Mutating an antibody Fv against a bacterial DUF3850 protein

A glutamine that hydrogen-bonds to the antibody's backbone marks the site on this target, a bacterial DUF3850 domain-containing protein. It lies on a surface made mostly of strands, among isoleucine, leucine and lysine side chains. The binder is an Fv with heavy-chain (HC) and light-chain (LC) variable domains. All structures and outcomes are computed rather than measured, with a model scoring each interface.

Target sequence: MIHQLKVLPDYYQAVIDRRKTFEIRKNDRDFQVGDLVILKEFDGAEFTKRNAKAQITYICDYAQSEDYVVFSIKLIEIGSGRECQNVLT

Starting design: VH: EVQLVESGGGLVQPGGSLRLSCAASEFTIDDYGMSWVRQAPGKGLEWVSVILEFDFTFYADSVKGRFTISRDSSKNTLYLQMNSLRAEDTAVYYCARGEGWTNFDYWGQGTLVTVSS VL: DIQMTQPPSPLFASVGDRVTITCRASQSVRNNLAWYQQKPGKAPKLLIYKASTLQSGVPSRFSGSGSETEFTLTISSLQPDDFATYYCQQTLFLPVTFGQGTKVEIK

A model of the two together, with the target as the first chain:
């Protein structure tokens, strides 16, 4: 499954710097190991067009609030989010 | 019956480019993960790339930045654009249908790409 | 990346033999393993997925077992049509990776 998740800029930057290798989320999407996550940078008003592709590698709910999980991610690719284009220019 | 037919292979010099096509019939390619898998002569299988729902794409490290997977829904056709080709890209290239990147249940016959001086 | 290891090729066998091919993953892939058969000049054919589920149209003499890191493909009574190369594939994590193949040859 592919999940698209909003991430605030400071957290997004930490992910692409490989300082933040996990997410804490309400499990309203039935996250599973092996699922892909597309982390989309969202500044509180709009998407900035930066995104990152990652895969869930481990999940637990130990010591979490009800319905919350912690999952680890392996970063696969960092993108600008637009398709820019390699158009012929 | 589901069919996949690759074309576009051939002989090319190092640094050259080729575009492979994979025409699909009896299913809609947008509903599946579509992959390219290659096999060098006398060697095993190597996954190359996948295009998933919403056109999310993933690549093996060996081809990242050089190869581009895409599809054209109106023609029900998968493509692999191969640039900056190297001798180690010489292989038979298969297209394969999967459930995402898993369980390749239908494969084309393959098209040979030879990269040689 | 997850390395998939199969035993050295070739594996020599006779018609009627029970043939066992193993596959080891460098880390757990749970039950996310597929087996393929390939004959010279042909595309691979899916035999088994999710470690033990037989693909439609595959003879019942083929079976798969194992989980986590160790998996086995078994041919209960080898037939002439079964001389081929067999690949395992882990299907949980990207990049998708295959074993190097095990060729079953006539003894």
């Amino acid at each position: 499954m592919i999940h698209q998740l909003k991430v605030l800029p400071d957290y997004y930057q930490a992910v692409i710097d490989r300082r933040k290798t996990f997410e804490i989320r309400k499990n309203d999407r039935d996250f599973q190991v092996g699922d892909l996550v597309i982390l989309k940078e969202f500044d509180g008003a709009e998407f900035t067009k930066r995104n990152a592709k990652a895969q869930i590698t481990y999940i637990c709910d130990y010591a979490q609030s009800e319905d919350y999980v912690v999952f680890s991610i392996k970063l696969i690719e960092i993108g600008s989010g637009r398709e820019c284009q390699n158009v012929l220019t | 019956e589901v069919q996949l037919v690759e074309s576009g292979g051939g002989l090319v010099q190092p640094g050259g480019s080729l575009r492979l096509s994979c025409a699909a019939s009896e299913f809609t390619i947008d509903d599946y993960g579509m992959s390219w898998v290659r096999q060098a002569p006398g060697k095993g299988l190597e996954w190359v790339s996948v295009i998933l729902e919403f056109d999310f794409t993933f690549y093996a490290d060996s081809v990242k930045g050089r190869f581009t997977i895409s599809r054209d829904s109106s023609k029900n056709t998968l493509y692999l654009q191969m640039n900056s080709l190297r001798a180690e890209d010489t292989a038979v290239y298969y297209c394969a249908r999967g459930e995402g990147w898993t369980n390749f249940d239908y494969w084309g016959q393959g098209t040979l790409v030879t990269v040689s001086s | 990346d997850i390395q998939m290891t199969q035993p050295p090729s070739p594996l020599f066998a006779s018609v009627g033999d029970r043939v066992t091919i193993t596959c080891r993953a460098s880390q757990s892939v749970r039950n996310n393993l597929a087996w393929y058969q390939q004959k010279p000049g042909k595309a691979p054919k899916l035999l088994i997925y999710k470690a033990s589920t037989l693909q439609s149209g595959v003879p019942s003499r083929f079976s798969g077992s194992g989980s986590e890191t160790e998996f086995t493909l078994t041919i209960s009574s080898l037939q002439p049509d079964d001389f081929a190369t067999y690949y395992c594939q882990q299907t949980l994590f990207l990049p998708v990776t295959f074993g190097q193949g095990t060729k079953v040859e006539i003894k």

Numbering is sequential along each chain and follows no antibody scheme. Binder residues carry HC or LC, and all others belong to the target.

In the starting model, CDR-H2 covers Ile2, Gln4, Leu36, Ile38, Lys53 and Ile76, while CDR-L3 lies along Val33, Leu36, Gln55 and Thr57. HC Trp101 also meets Leu36, and LC Arg30 rests against Val33. Each step mutates the best design so far and is compared with it.

Step 1. LC L92Y, in CDR-L3, is predicted to weaken binding greatly. LC Leu92 hydrogen-bonds to Gln55 through its backbone, and with tyrosine the model cannot place the antibody reliably. Tyrosine offers the same backbone groups, so its larger ring may fit poorly or displace the loop. The starting design is kept.

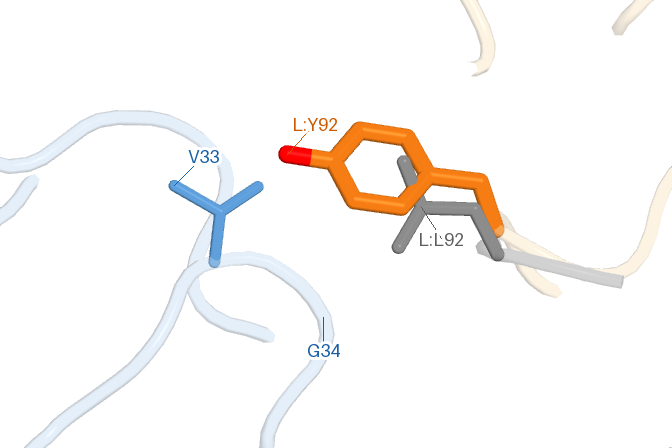
LC L92Y is overlaid on the earlier pose near target Val33 and Gly34, with the old side chain gray, the new one orange and target residues blue. Dashes in these pictures mark polar contacts in a single prediction; the discussion ignores those that don't recur across predictions.

Step 2. HC I29V, in CDR-H1, leaves predicted binding about the same. Neither isoleucine nor the smaller valine makes a lasting contact with the target. Elsewhere, HC Phe56 gains a contact with Cys84 to no evident benefit, and the mutation is not retained.

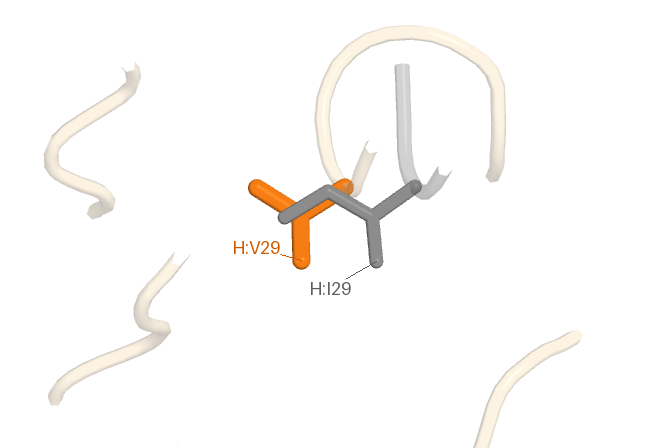
HC I29V is shown with no target residue close enough to draw.

Step 3. HC F54L with HC N103T is far inferior by the score. Neither original residue, in CDR-H2 and CDR-H3 respectively, steadily touches the target, yet the variant has no dependable docking position. The contacts do not explain the loss, and the starting design stands.

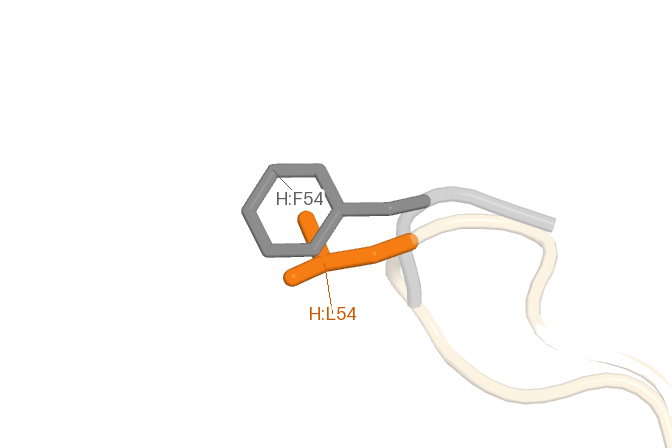
HC F54L is overlaid on the earlier pose, with no target residue in drawing range.

Step 4. Combining HC E53Q and HC F56I in CDR-H2 gives a design that is comparable by the score. HC Glu53 lies against Ile2, which the glutamine only grazes. HC Phe56 spans Ile2, Gln4 and Ile38, whereas isoleucine reaches only Ile2. A new contact between LC Leu94 and Ile76 may offset these losses, or the lost packing may contribute little. Neither mutation is carried forward.

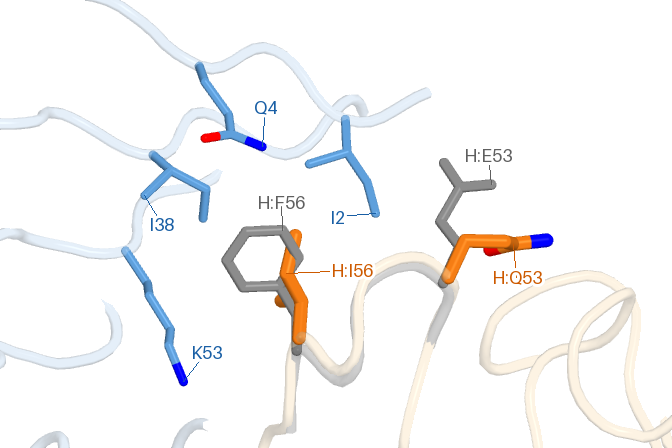
HC F56I and HC E53Q appear with target Ile2, Gln4, Ile38 and Lys53.

Step 5. LC F93L and LC L94V together are predicted to weaken binding severely. LC Phe93 normally covers Val33, Gln55 and Thr57, while LC Leu94 sits against Leu36 and hydrogen-bonds to Gln55 through its backbone. The variant cannot be positioned with confidence. Both replacements are hydrophobic but smaller, which suggests that this part of CDR-L3 depends on shape and reach, although either could be responsible. Both are discarded.

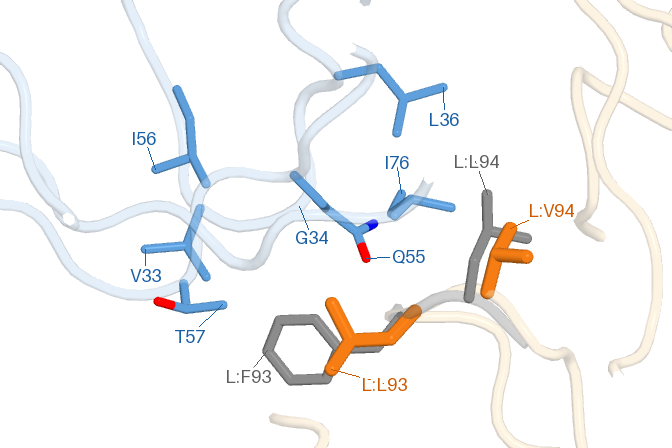
LC F93L and LC L94V are overlaid on the earlier pose beside target Val33, Leu36, Gln55, Thr57 and Ile76.

Step 6. The combination of HC F54L, HC F56Y and LC R30Q is predicted to strengthen binding. HC Tyr56 preserves the ring's contacts with Ile2 and Ile38, reaches Val87, and forms a hydrogen bond to Gln4, where phenylalanine only packed. HC Leu54 now brushes Gln4, while in CDR-L1, LC Gln30 keeps just a trace of the arginine's contact with Val33. Tyrosine suits a hydrophobic patch with an amide at its edge and is a plausible source of the gain, but its effect is not isolated. The triple mutant becomes the best design so far.

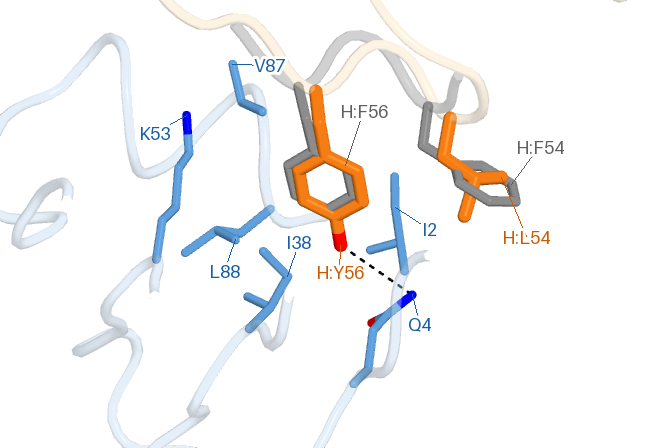
HC F56Y and HC F54L are shown among target Ile2, Gln4, Ile38, Lys53, Val87 and Leu88.

Step 7. With HC D55E, HC T57S and LC L92K, the design is far inferior by the score. Beforehand, HC Asp55 has no regular partner, the backbone of HC Thr57 bonds to Lys53, and LC Leu92 touches Val33 as well as bonding to Gln55. Afterward, no reliable complex emerges. A charged lysine beside hydrophobic Val33 could be costly, though the CDR-H2 mutations may also contribute. The step 6 design stays.

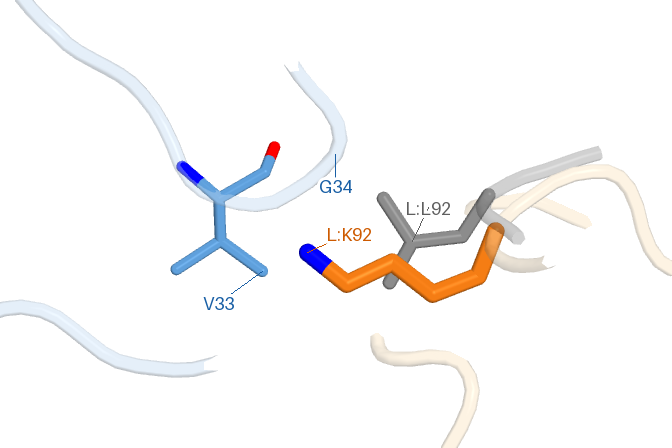
LC L92K is superposed on the earlier pose next to target Val33 and Gly34.

Step 8. HC L52V, HC D55Q and HC F58Y, all in CDR-H2, are together predicted to weaken binding. The shorter HC Val52 scarcely reaches Ile2, against which leucine packed. HC Tyr58 keeps Leu36 but loses the phenylalanine's contacts with Lys53 and Ile76, and HC Gln55 adds only faint contacts with Glu83 and Gln85. Reduced hydrophobic packing is a likely cause, with the added hydroxyl perhaps poorly accommodated near Ile76. None of the mutations is kept.

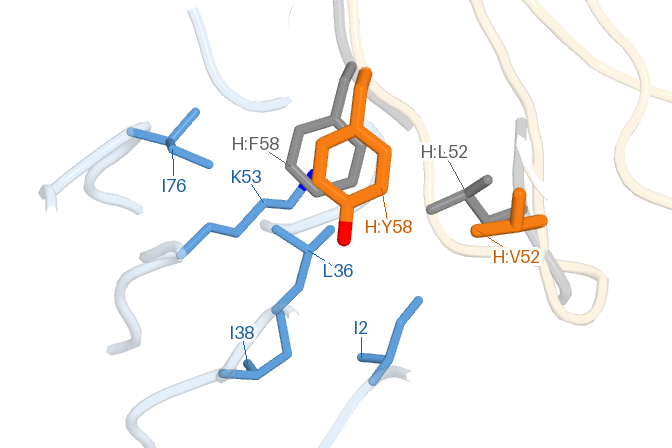
HC F58Y and HC L52V appear with target Ile2, Leu36, Ile38, Lys53 and Ile76.

Step 9. HC W101K with LC L33V is superior by the score. In CDR-H3, HC Trp101 lies against Gly34 and Leu36, whereas lysine only skims Gly34 and Gln55. LC position 33, in CDR-L1, has no steady target contact before or after. Lighter contact does not readily explain a gain. A flexible, polar side chain may be easier to accommodate than the indole, or the LC mutation may adjust the loops indirectly. Both mutations are carried forward.

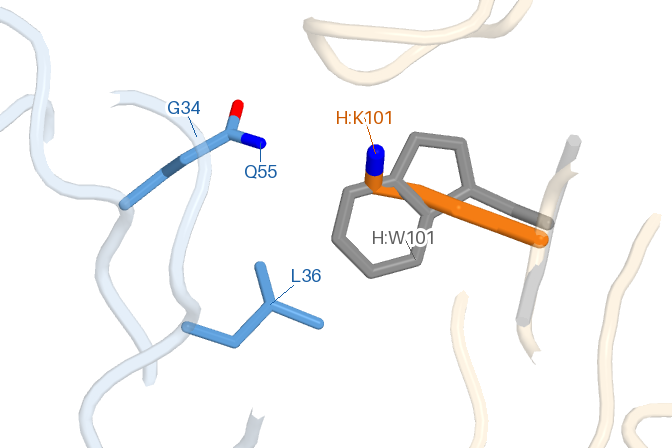
HC W101K is shown beside target Gly34, Leu36 and Gln55.

Step 10. HC K101T is predicted to weaken binding sharply. Although the lysine touches Gly34 and Gln55 only lightly, replacing it leaves the antibody without a trustworthy placement. Tryptophan and lysine both extend well away from the backbone, so a short, beta-branched residue may lack the reach or alter the shape of CDR-H3. Lysine is retained.

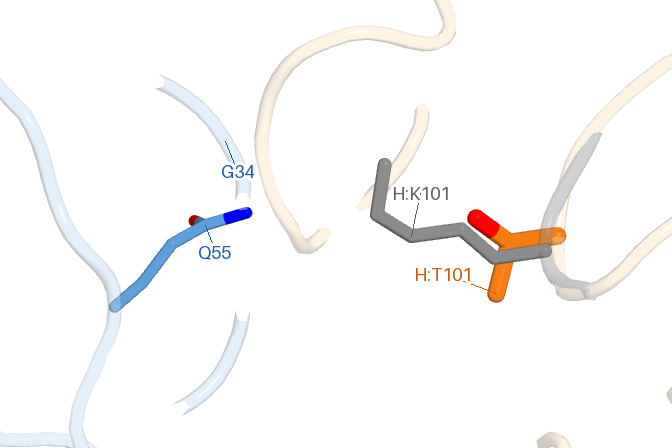
HC K101T is overlaid on the earlier pose near target Gly34 and Gln55.

Step 11. At the neighboring position, HC T102F is predicted to strengthen binding. Neither threonine nor phenylalanine consistently touches the target, so direct contacts do not account for the result. The ring might support CDR-H3 by packing within the antibody. This variant becomes the best design so far.

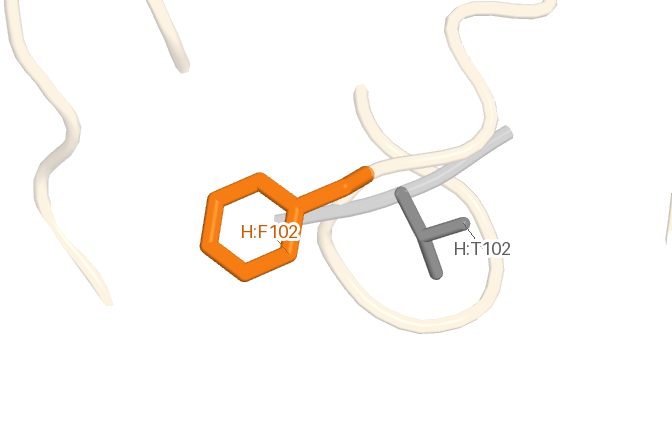
HC T102F is shown with no target residue near enough to include.

Step 12. HC N103T makes essentially no difference to the score and is not adopted. Neither side chain engages the target steadily. Because HC Leu54 is already present, this variant contains both mutations from step 3 without the large penalty seen there, which suggests that their effect depends on the surrounding sequence.

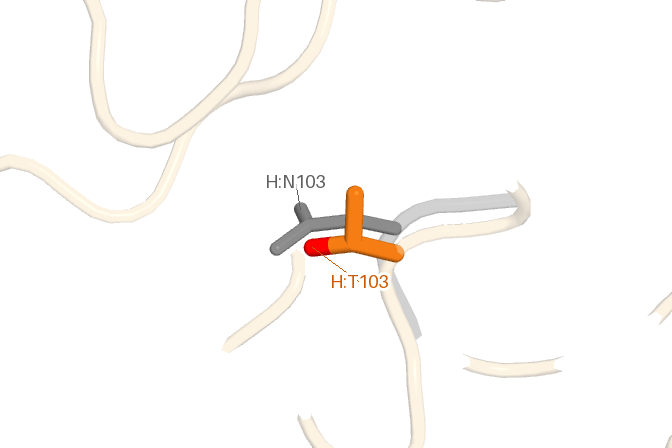
HC N103T appears with no target residue in drawing range.

Step 13. The pair HC Y56W and LC F93G is far inferior by the score. HC Tyr56 contacts Ile2, Gln4 and Ile38 and hydrogen-bonds to Gln4, while LC Phe93 covers Val33 and Thr57. The variant yields no convincing arrangement on the target. Tryptophan adds bulk and lacks the hydroxyl, and glycine removes a packing ring while loosening the backbone. Either could explain the loss, and both are dropped.

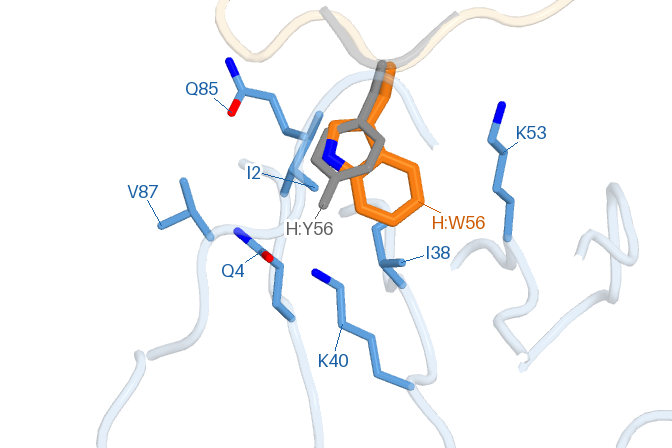
HC Y56W is superposed on the earlier pose among target residues including Ile2, Gln4, Ile38 and Lys53.

Step 14. LC L94P is predicted to weaken binding greatly. The leucine packs against Leu36 and makes a backbone hydrogen bond to Gln55, whereas the proline variant cannot be docked with confidence. Proline has no backbone NH, restricts the loop's conformation and reaches less far, so it could disrupt both interactions. Leucine stays.

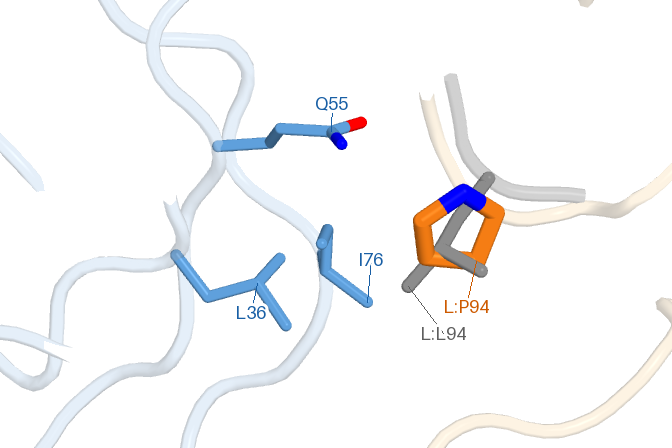
LC L94P is overlaid on the earlier pose with target Leu36, Gln55 and Ile76.

Step 15. Introducing HC T57R and HC F58I makes the design far inferior by the score. The backbone bond from HC Thr57 to Lys53 gives way to glancing arginine contacts with Lys53, Glu77 and Glu83. HC Ile58 retains Leu36 but loses the ring's contacts with Lys53 and Ile76. The antibody also shifts, and packing is lost between HC Tyr56 and Gln4, LC Leu92 and Gly34, and LC Leu94 and Leu36. This stretch of CDR-H2 therefore appears to help position both chains. Neither mutation is kept.

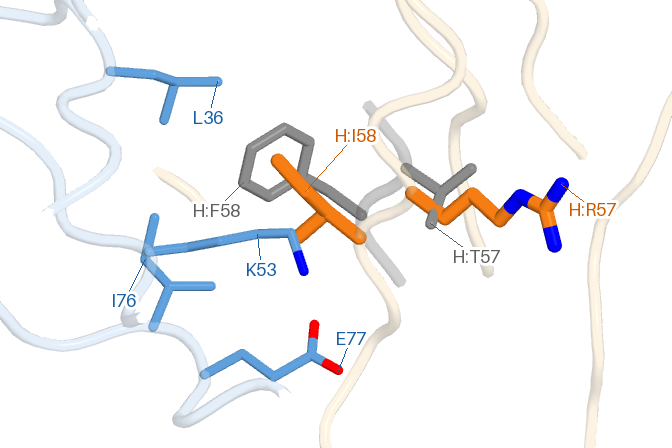
HC F58I and HC T57R are shown with target Leu36, Lys53, Ile76 and Glu77.

The best design overall is that of step 11, carrying HC F54L, F56Y, W101K and T102F with LC R30Q and L33V. It is far superior to the start by the score, and its interface is predicted with moderate confidence.

Final design: VH: EVQLVESGGGLVQPGGSLRLSCAASEFTIDDYGMSWVRQAPGKGLEWVSVILELDYTFYADSVKGRFTISRDSSKNTLYLQMNSLRAEDTAVYYCARGEGKFNFDYWGQGTLVTVSS VL: DIQMTQPPSPLFASVGDRVTITCRASQSVQNNVAWYQQKPGKAPKLLIYKASTLQSGVPSRFSGSGSETEFTLTISSLQPDDFATYYCQQTLFLPVTFGQGTKVEIK

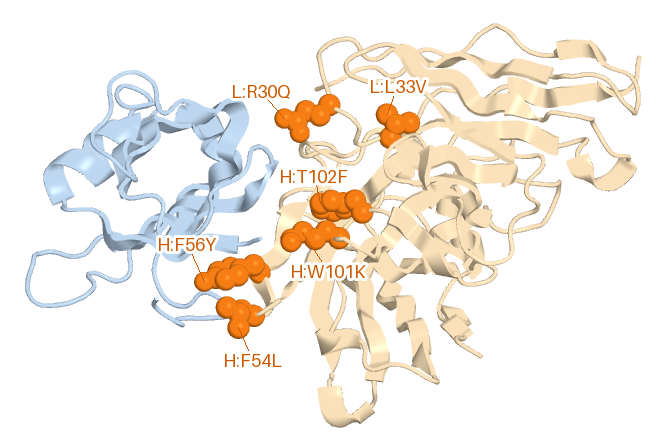
The final complex is shown with the target pale blue, the binder pale orange and side chains that differ from the start as orange spheres.

The predictions favor a binder that covers the target's hydrophobic strand residues while forming backbone hydrogen bonds to Lys53 and Gln55. In CDR-H2, this means HC Leu52 and HC Glu53 against Ile2, a ring with a hydroxyl at HC position 56 for Ile2, Ile38 and Gln4, HC Thr57 beside Lys53, and a nonpolar ring at HC position 58 across Leu36, Lys53 and Ile76. Framework residue HC Lys64 adds a hydrogen bond to the backbone of Ile76. In CDR-L3, the favored arrangement is LC Leu92, LC Phe93 and LC Leu94, which cover Val33, Gly34, Leu36 and Thr57 while the leucine backbones hold Gln55. In CDR-H3, the predictions prefer HC Lys101, which meets Met1 in the final model, and HC Phe102 to threonine at either position.

The clearest substitutions to avoid, each tested alone, are tyrosine at LC position 92, proline at LC position 94 and threonine at HC position 101. With less certainty, because the mutations come in groups, the predictions also disfavor a positive charge at LC position 92, smaller side chains at LC position 93 or HC position 52, and replacement of HC Thr57 or HC Phe58.